Biochemist: The target is a DUF2187 domain-containing protein from Bacillales.

Target sequence: MNDKHIHDVTIIDFMKTGHNTCFVKVSGFDAGIEKKFEGEVKFVGDVPYGDLLHPQRSHLSGSCREFVRSVLMHKYHQGKFE

Starting minibinder: MDEKLVDEILRATADYLFAEEKDMSYEEKFRRYPSEIREFLRENVPEPELRRAVLERLEEYVN

Folding the sequences together gives this model.
Amino acid sequence: MNDKHIHDVTIIDFMKTGHNTCFVKVSGFDAGIEKKFEGEVKFVGDVPYGDLLHPQRSHLSGSCREFVRSVLMHKYHQGKFE
Amino acid sequence: MDEKLVDEILRATADYLFAEEKDMSYEEKFRRYPSEIREFLRENVPEPELRRAVLERLEEYVN
Repeated sequence: MNDKHIHDVTIIDFMKTGHNTCFVKVSGFDAGIEKKFEGEVKFVGDVPYGDLLHPQRSHLSGSCREFVRSVLMHKYHQGKFE
Repeated sequence: MDEKLVDEILRATADYLFAEEKDMSYEEKFRRYPSEIREFLRENVPEPELRRAVLERLEEYVN
């Protein structure tokens, strides 16, 4: 159980840019660093890429990075970005 | 299996992991860092058939 806040992520918008590519704009809250964030994630097929999710380039805490990746992949597989 | 999608995932992975290798082509990255690329693909491509296809495509460059 977190001792303050839990992580949050919300889909602001998404945009299909090709047969296999979708950009997803997100915003949320990183409870690990207690800061709001915004970013963009590119899906190539069902694989998400982006600085927001990158282990070195991301400004998110590790736990928030994994949370965001999990939420986005789940929504992708539910067809939420169609 | 969409061969264009398979190649797109391989290139996106190489760009994502090895952007700092400025003088290295995609094929050179595949041959130089196959273990790192395999690890990423196994962890980040959830659909088994697509994951297998991308890994097999990578092996074509490595061998």

Structural biologist: All structures and binding effects here are computed, and none is measured experimentally.

Biochemist: The first variant is Y16V. In the binder's first helix, Y16 lies against target Y49, G50 and H54 and hydrogen-bonds to the backbone of G50, L53 and H54. What happens?

Structural biologist: Computed binding goes down sharply, and no reliable binding mode emerges. Valine probably lacks the reach, and it has no hydroxyl for hydrogen bonding. Y16 stays.

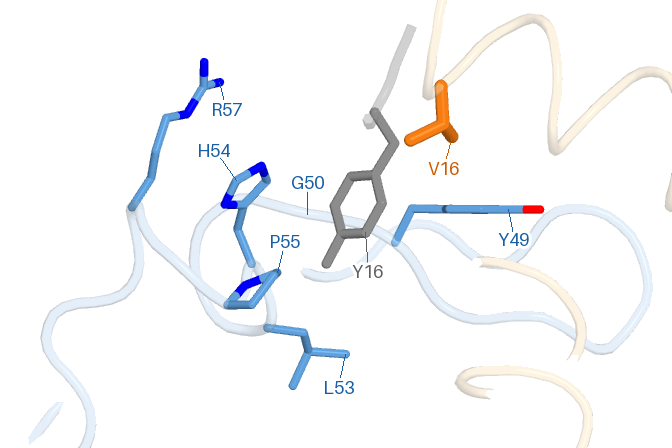
Y16V beside target Y49, G50, L53, H54, P55 and R57, with the old side chain gray, the new one orange and the target's residues blue. Each close-up shows one of several predicted models, with close polar atoms joined by dashes; only those that persist from model to model count as bonds in the text.

Biochemist: What about E47R, in a binder loop? The glutamate only grazes target D46.

Structural biologist: It is expected to enhance affinity and becomes the best design so far. Arginine forms a salt bridge with D46, so attraction plausibly takes the place of repulsion between two acids.

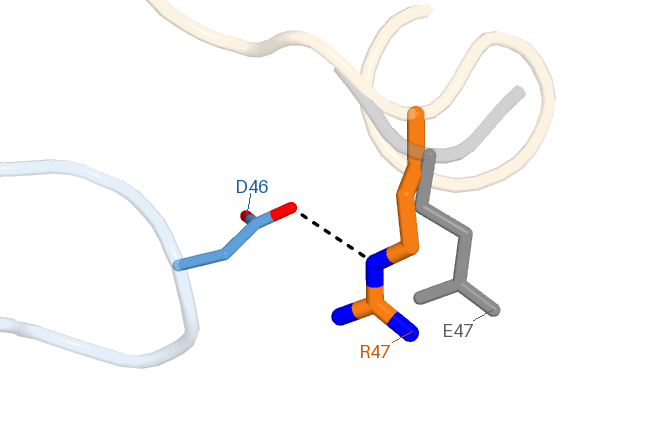
E47R with target D46.

Biochemist: In the first helix, L5 rests on target N20 and V44. How does L5F compare?

Structural biologist: It is far inferior by the score, so leucine remains. Phenylalanine contacts target N20 and G45 but misses V44, which binder E8 and I9 now touch. The ring may fit poorly and shift the helix.

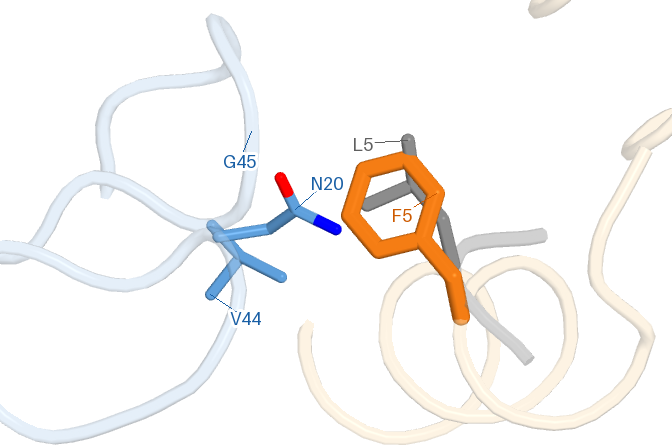
L5F near target N20, V44 and G45.

Biochemist: Binder V45, in the loop, sits against target V47. What does V45E do?

Structural biologist: It is predicted to destabilize the complex severely and is dropped. The binder's placement becomes uncertain. A longer, charged side chain is probably unwelcome against a nonpolar valine and near the target's acidic D46.

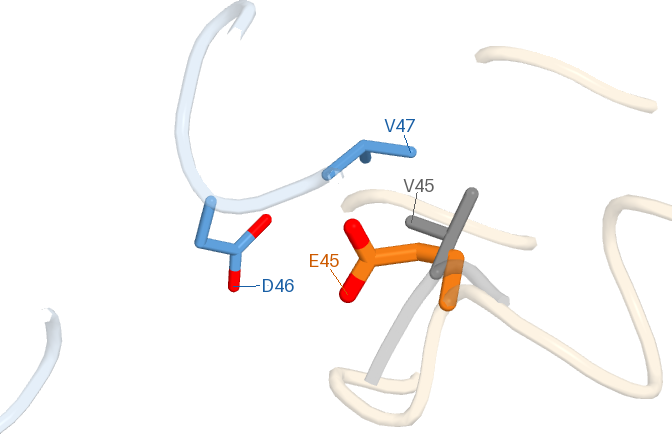
V45E laid onto the earlier design's pose, with target D46 and V47.

Biochemist: And R47Y, replacing the binder arginine that pairs with target D46?

Structural biologist: The modelled interface deteriorates greatly, so arginine stays. Tyrosine hardly reaches D46, and its bulky ring apparently offers nothing in exchange for the salt bridge.

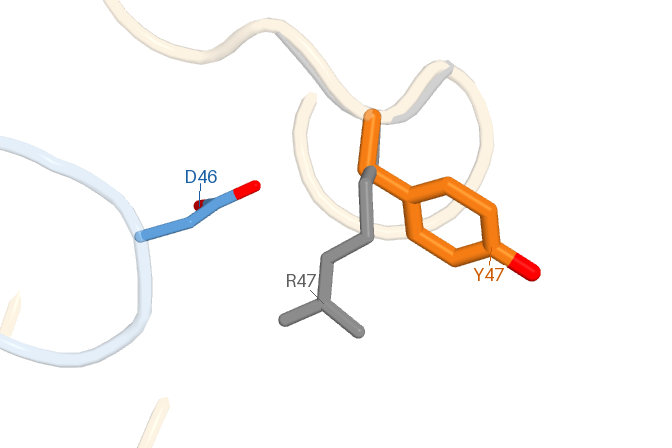
R47Y beside target D46.

Biochemist: Suppose that same salt-bridging arginine becomes aspartate, R47D?

Structural biologist: Computed binding goes down, though less steeply, and we keep arginine. The variant has a backbone hydrogen bond with target D46, but it puts two negative charges close together, which likely costs more than that bond provides.

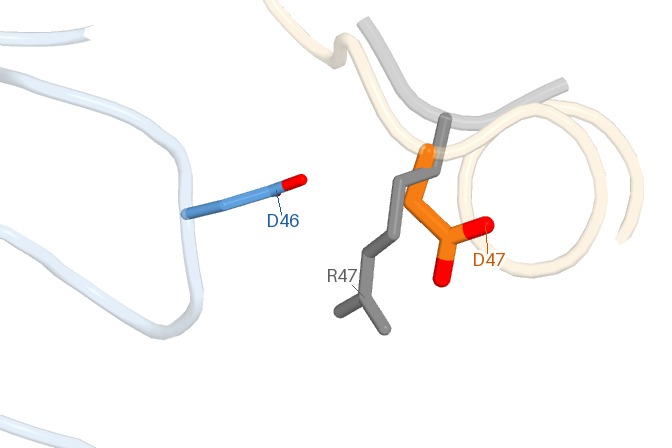
R47D next to target D46.

Biochemist: How does V45T fare, at the binder valine touching target V47?

Structural biologist: It is superior by the score and is carried forward alongside R47. Threonine has nearly valine's shape and keeps the contact. Binder I9 gains contact with target V44 and binder R47 a backbone hydrogen bond with D46, while binder E8 loses its hydrogen bond to N20. A subtle reseating of the binder may explain the gain.

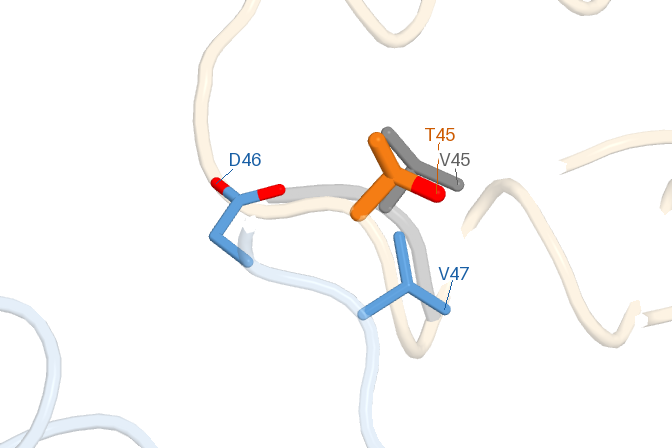
V45T with target D46 and V47.

Biochemist: L50, in the binder's fourth helix, just brushes target D46. What follows from L50A?

Structural biologist: It is expected to reduce affinity, so L50 is retained. Alanine makes no lasting target contact. Binder P46 also loses its contact with D46, and binder R47 its backbone hydrogen bond, suggesting that the leucine supports this loop.

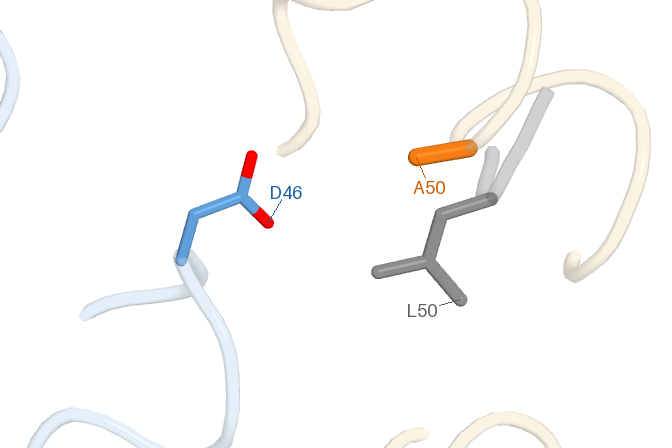
L50A and target D46.

Biochemist: What of L5Q, at the binder leucine lying on target N20 and V44?

Structural biologist: Computed binding falls steeply, and leucine stays. Glutamine touches N20 and hydrogen-bonds to it, but leaves V44. Since phenylalanine also loses that contact, the site seems to favor an aliphatic side chain shaped like leucine.

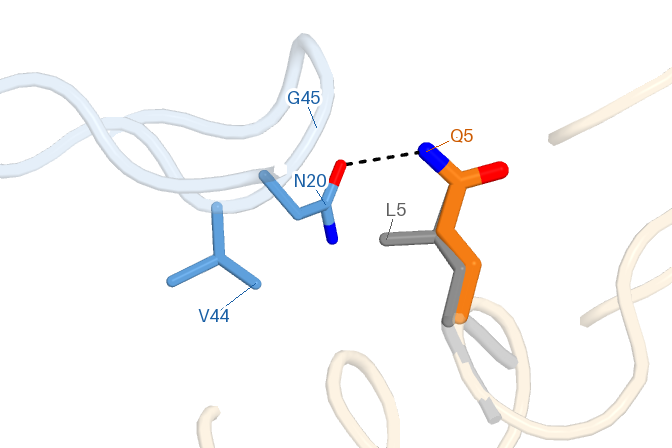
L5Q among target N20, V44 and G45.

Biochemist: Binder R47 now lies against target D46, with both a salt bridge and a backbone hydrogen bond. What does R47W give?

Structural biologist: A large predicted destabilization of the complex, so it is set aside. Only the backbone hydrogen bond survives. As with tyrosine, a large ring seems ill suited to this polar spot.

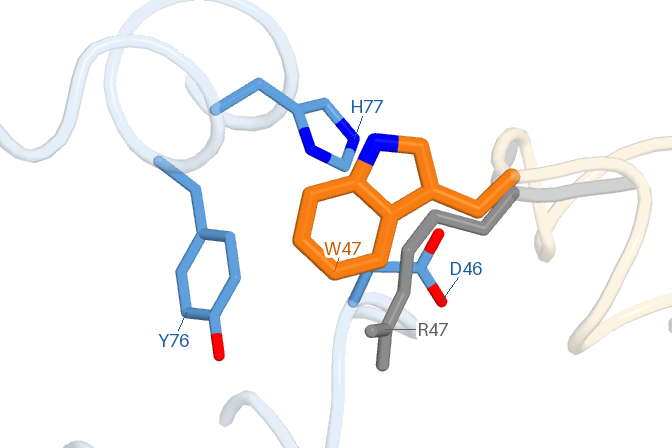
R47W with target D46, Y76 and H77.

Biochemist: And R47N, starting from those same contacts with target D46?

Structural biologist: The modelled interface improves, and the best design so far now carries T45 and N47. Again only the backbone hydrogen bond remains, so the salt bridge is dispensable and the contacts alone don't explain the gain. Perhaps a small, neutral, polar residue suits the loop, avoiding both aspartate's charge and a ring's bulk.

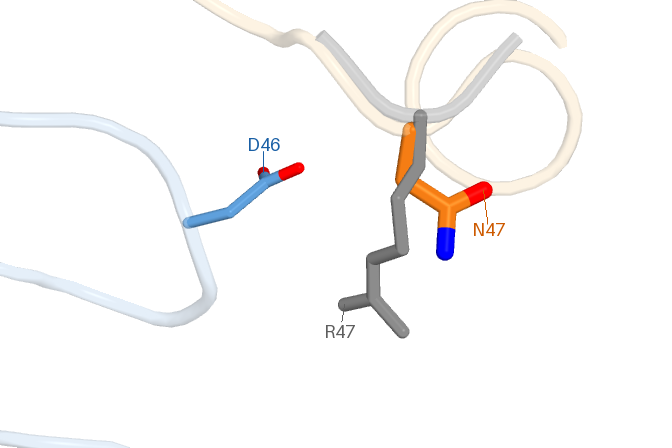
R47N beside target D46.

Biochemist: Binder T45 rests against target V47. What about T45I?

Structural biologist: That variant is much inferior by the score, and threonine is kept. Isoleucine still touches V47, but binder L5 loses a contact it has by now with target G45. Space may be tight, with even a slightly larger side chain displacing the binder.

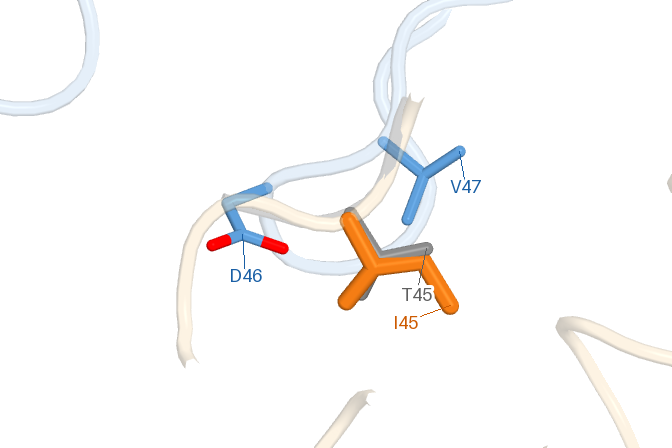
T45I near target D46 and V47.

Biochemist: K4, in the binder's first helix, has no consistent target contact. What does K4R do?

Structural biologist: Computed binding is essentially unchanged, and lysine stays. Arginine doesn't engage the target either, so this likely just exchanges one exposed positive charge for another.

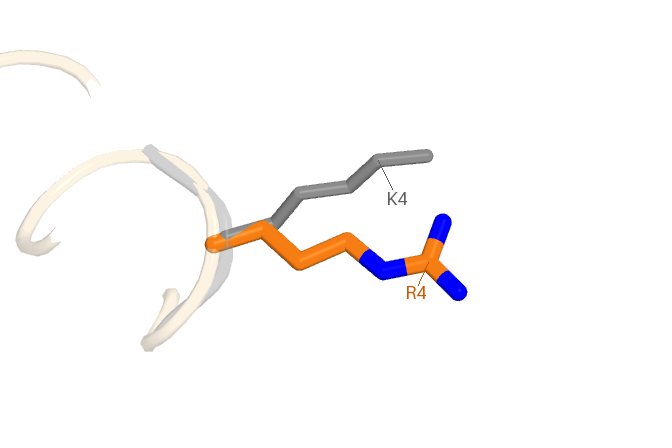
K4R, with no target residue close enough to be drawn.

Biochemist: How about Y16H? Binder Y16 currently contacts target Y49, G50 and H54. Its side chain hydrogen-bonds to the backbone of G50 and H54, and its own backbone bonds to H54 and R57.

Structural biologist: It is expected to reduce affinity, less drastically than valine, and tyrosine remains. Histidine keeps those interactions except the bond to H54's backbone. Elsewhere, binder L5 loses target G45 and binder N44 loses target M73. A ring apparently does part of the job, while tyrosine's length and hydroxyl complete it.

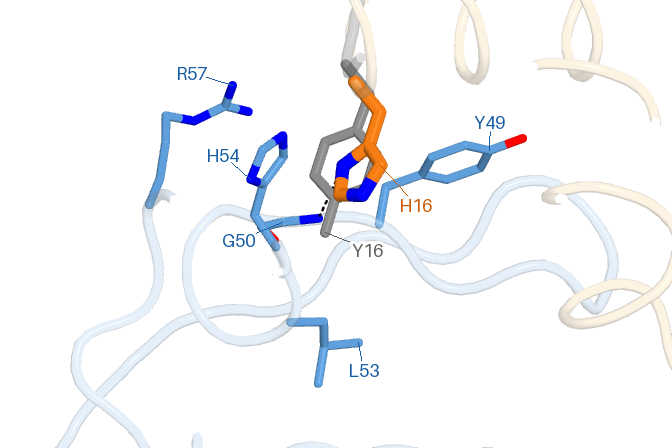
Y16H with target Y49, G50, L53, H54 and R57.

Biochemist: In the first helix, I9 touches target V44 and V47 and has a backbone hydrogen bond with Y49. What comes of I9Y?

Structural biologist: It is predicted to destabilize the complex greatly, leaving no dependable docked arrangement. Tyrosine is probably too large for the space beside the two valines. Isoleucine stays.

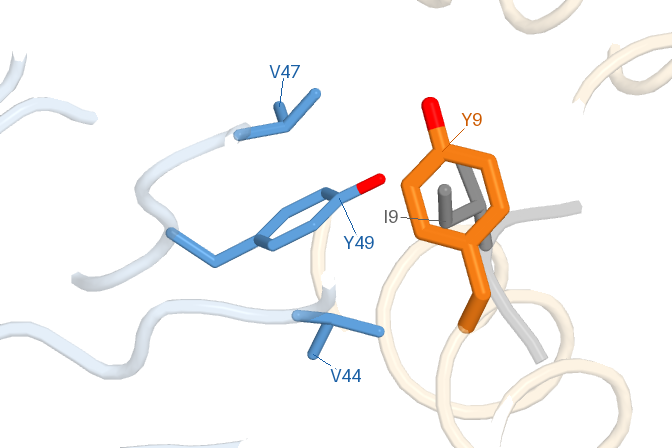
I9Y near target V44, V47 and Y49.

Biochemist: Binder P46, in the loop, lies on target D46 and M73. What does P46S do?

Structural biologist: It is about level by the score, so proline is retained. Serine hydrogen-bonds to D46 through both backbone and side chain, and binder E43 gains a salt bridge with target R69. However, binder positions 44 and 46 lose target M73, and T45 loses target V47. The polar gains seem to offset the lost packing.

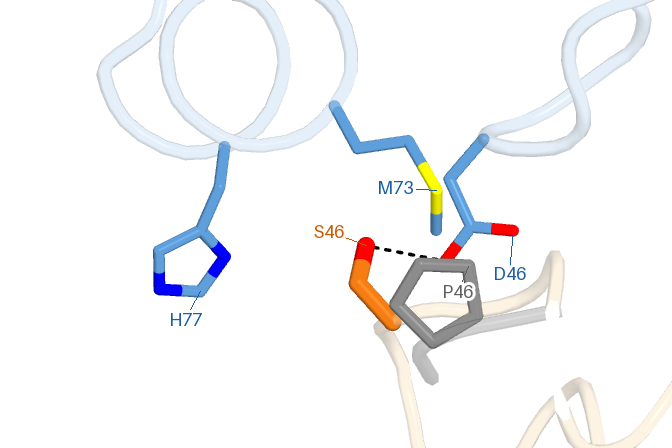
P46S with target D46, M73 and H77.

Biochemist: Which design is the best overall?

Structural biologist: The one carrying V45T/E47N relative to the start. It is far superior to the starting design by the score, and its interface is predicted with confidence.

Final sequence: MDEKLVDEILRATADYLFAEEKDMSYEEKFRRYPSEIREFLRENTPNPELRRAVLERLEEYVN

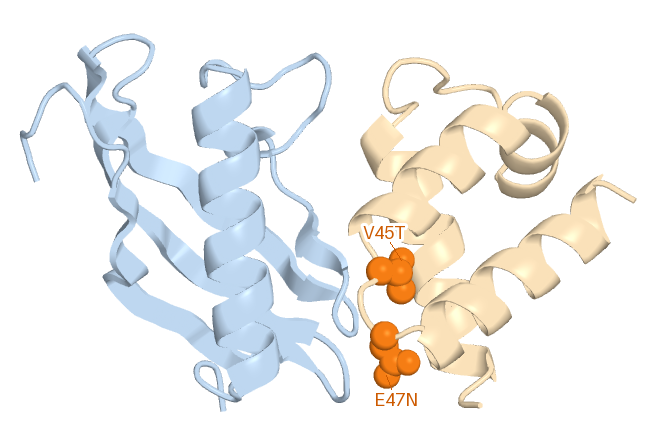
The whole final complex, with the target pale blue, the binder pale orange and the side chains that differ from the start as orange spheres.

Biochemist: So what does this target want from a binder?

Structural biologist: The predictions favor a first helix with well-fitted aliphatic side chains, L5 against target N20, V44 and G45 and I9 against target V44 and V47. They also favor tyrosine at binder position 16, lying on target Y49, G50 and H54 and hydrogen-bonding to the backbone there. Binder A12, T13 and F40 contact target Y49 too, and N44 meets target R69 and M73, though these positions are untested.

In the binder loop, they favor a compact residue at 45, with threonine ahead of valine, against target V47. Proline and serine do about equally well at 46. At 47, beside target D46, neutral asparagine leads, followed by arginine, and L50 seems to support the loop.

The choices to avoid are aromatic rings at binder positions 5, 9 and 47, glutamine at 5, acids at 45 and 47, isoleucine at 45, and shorter side chains at 16 and 50. A new hydrogen bond or salt bridge is no guarantee of better predicted binding when it comes at the expense of packing.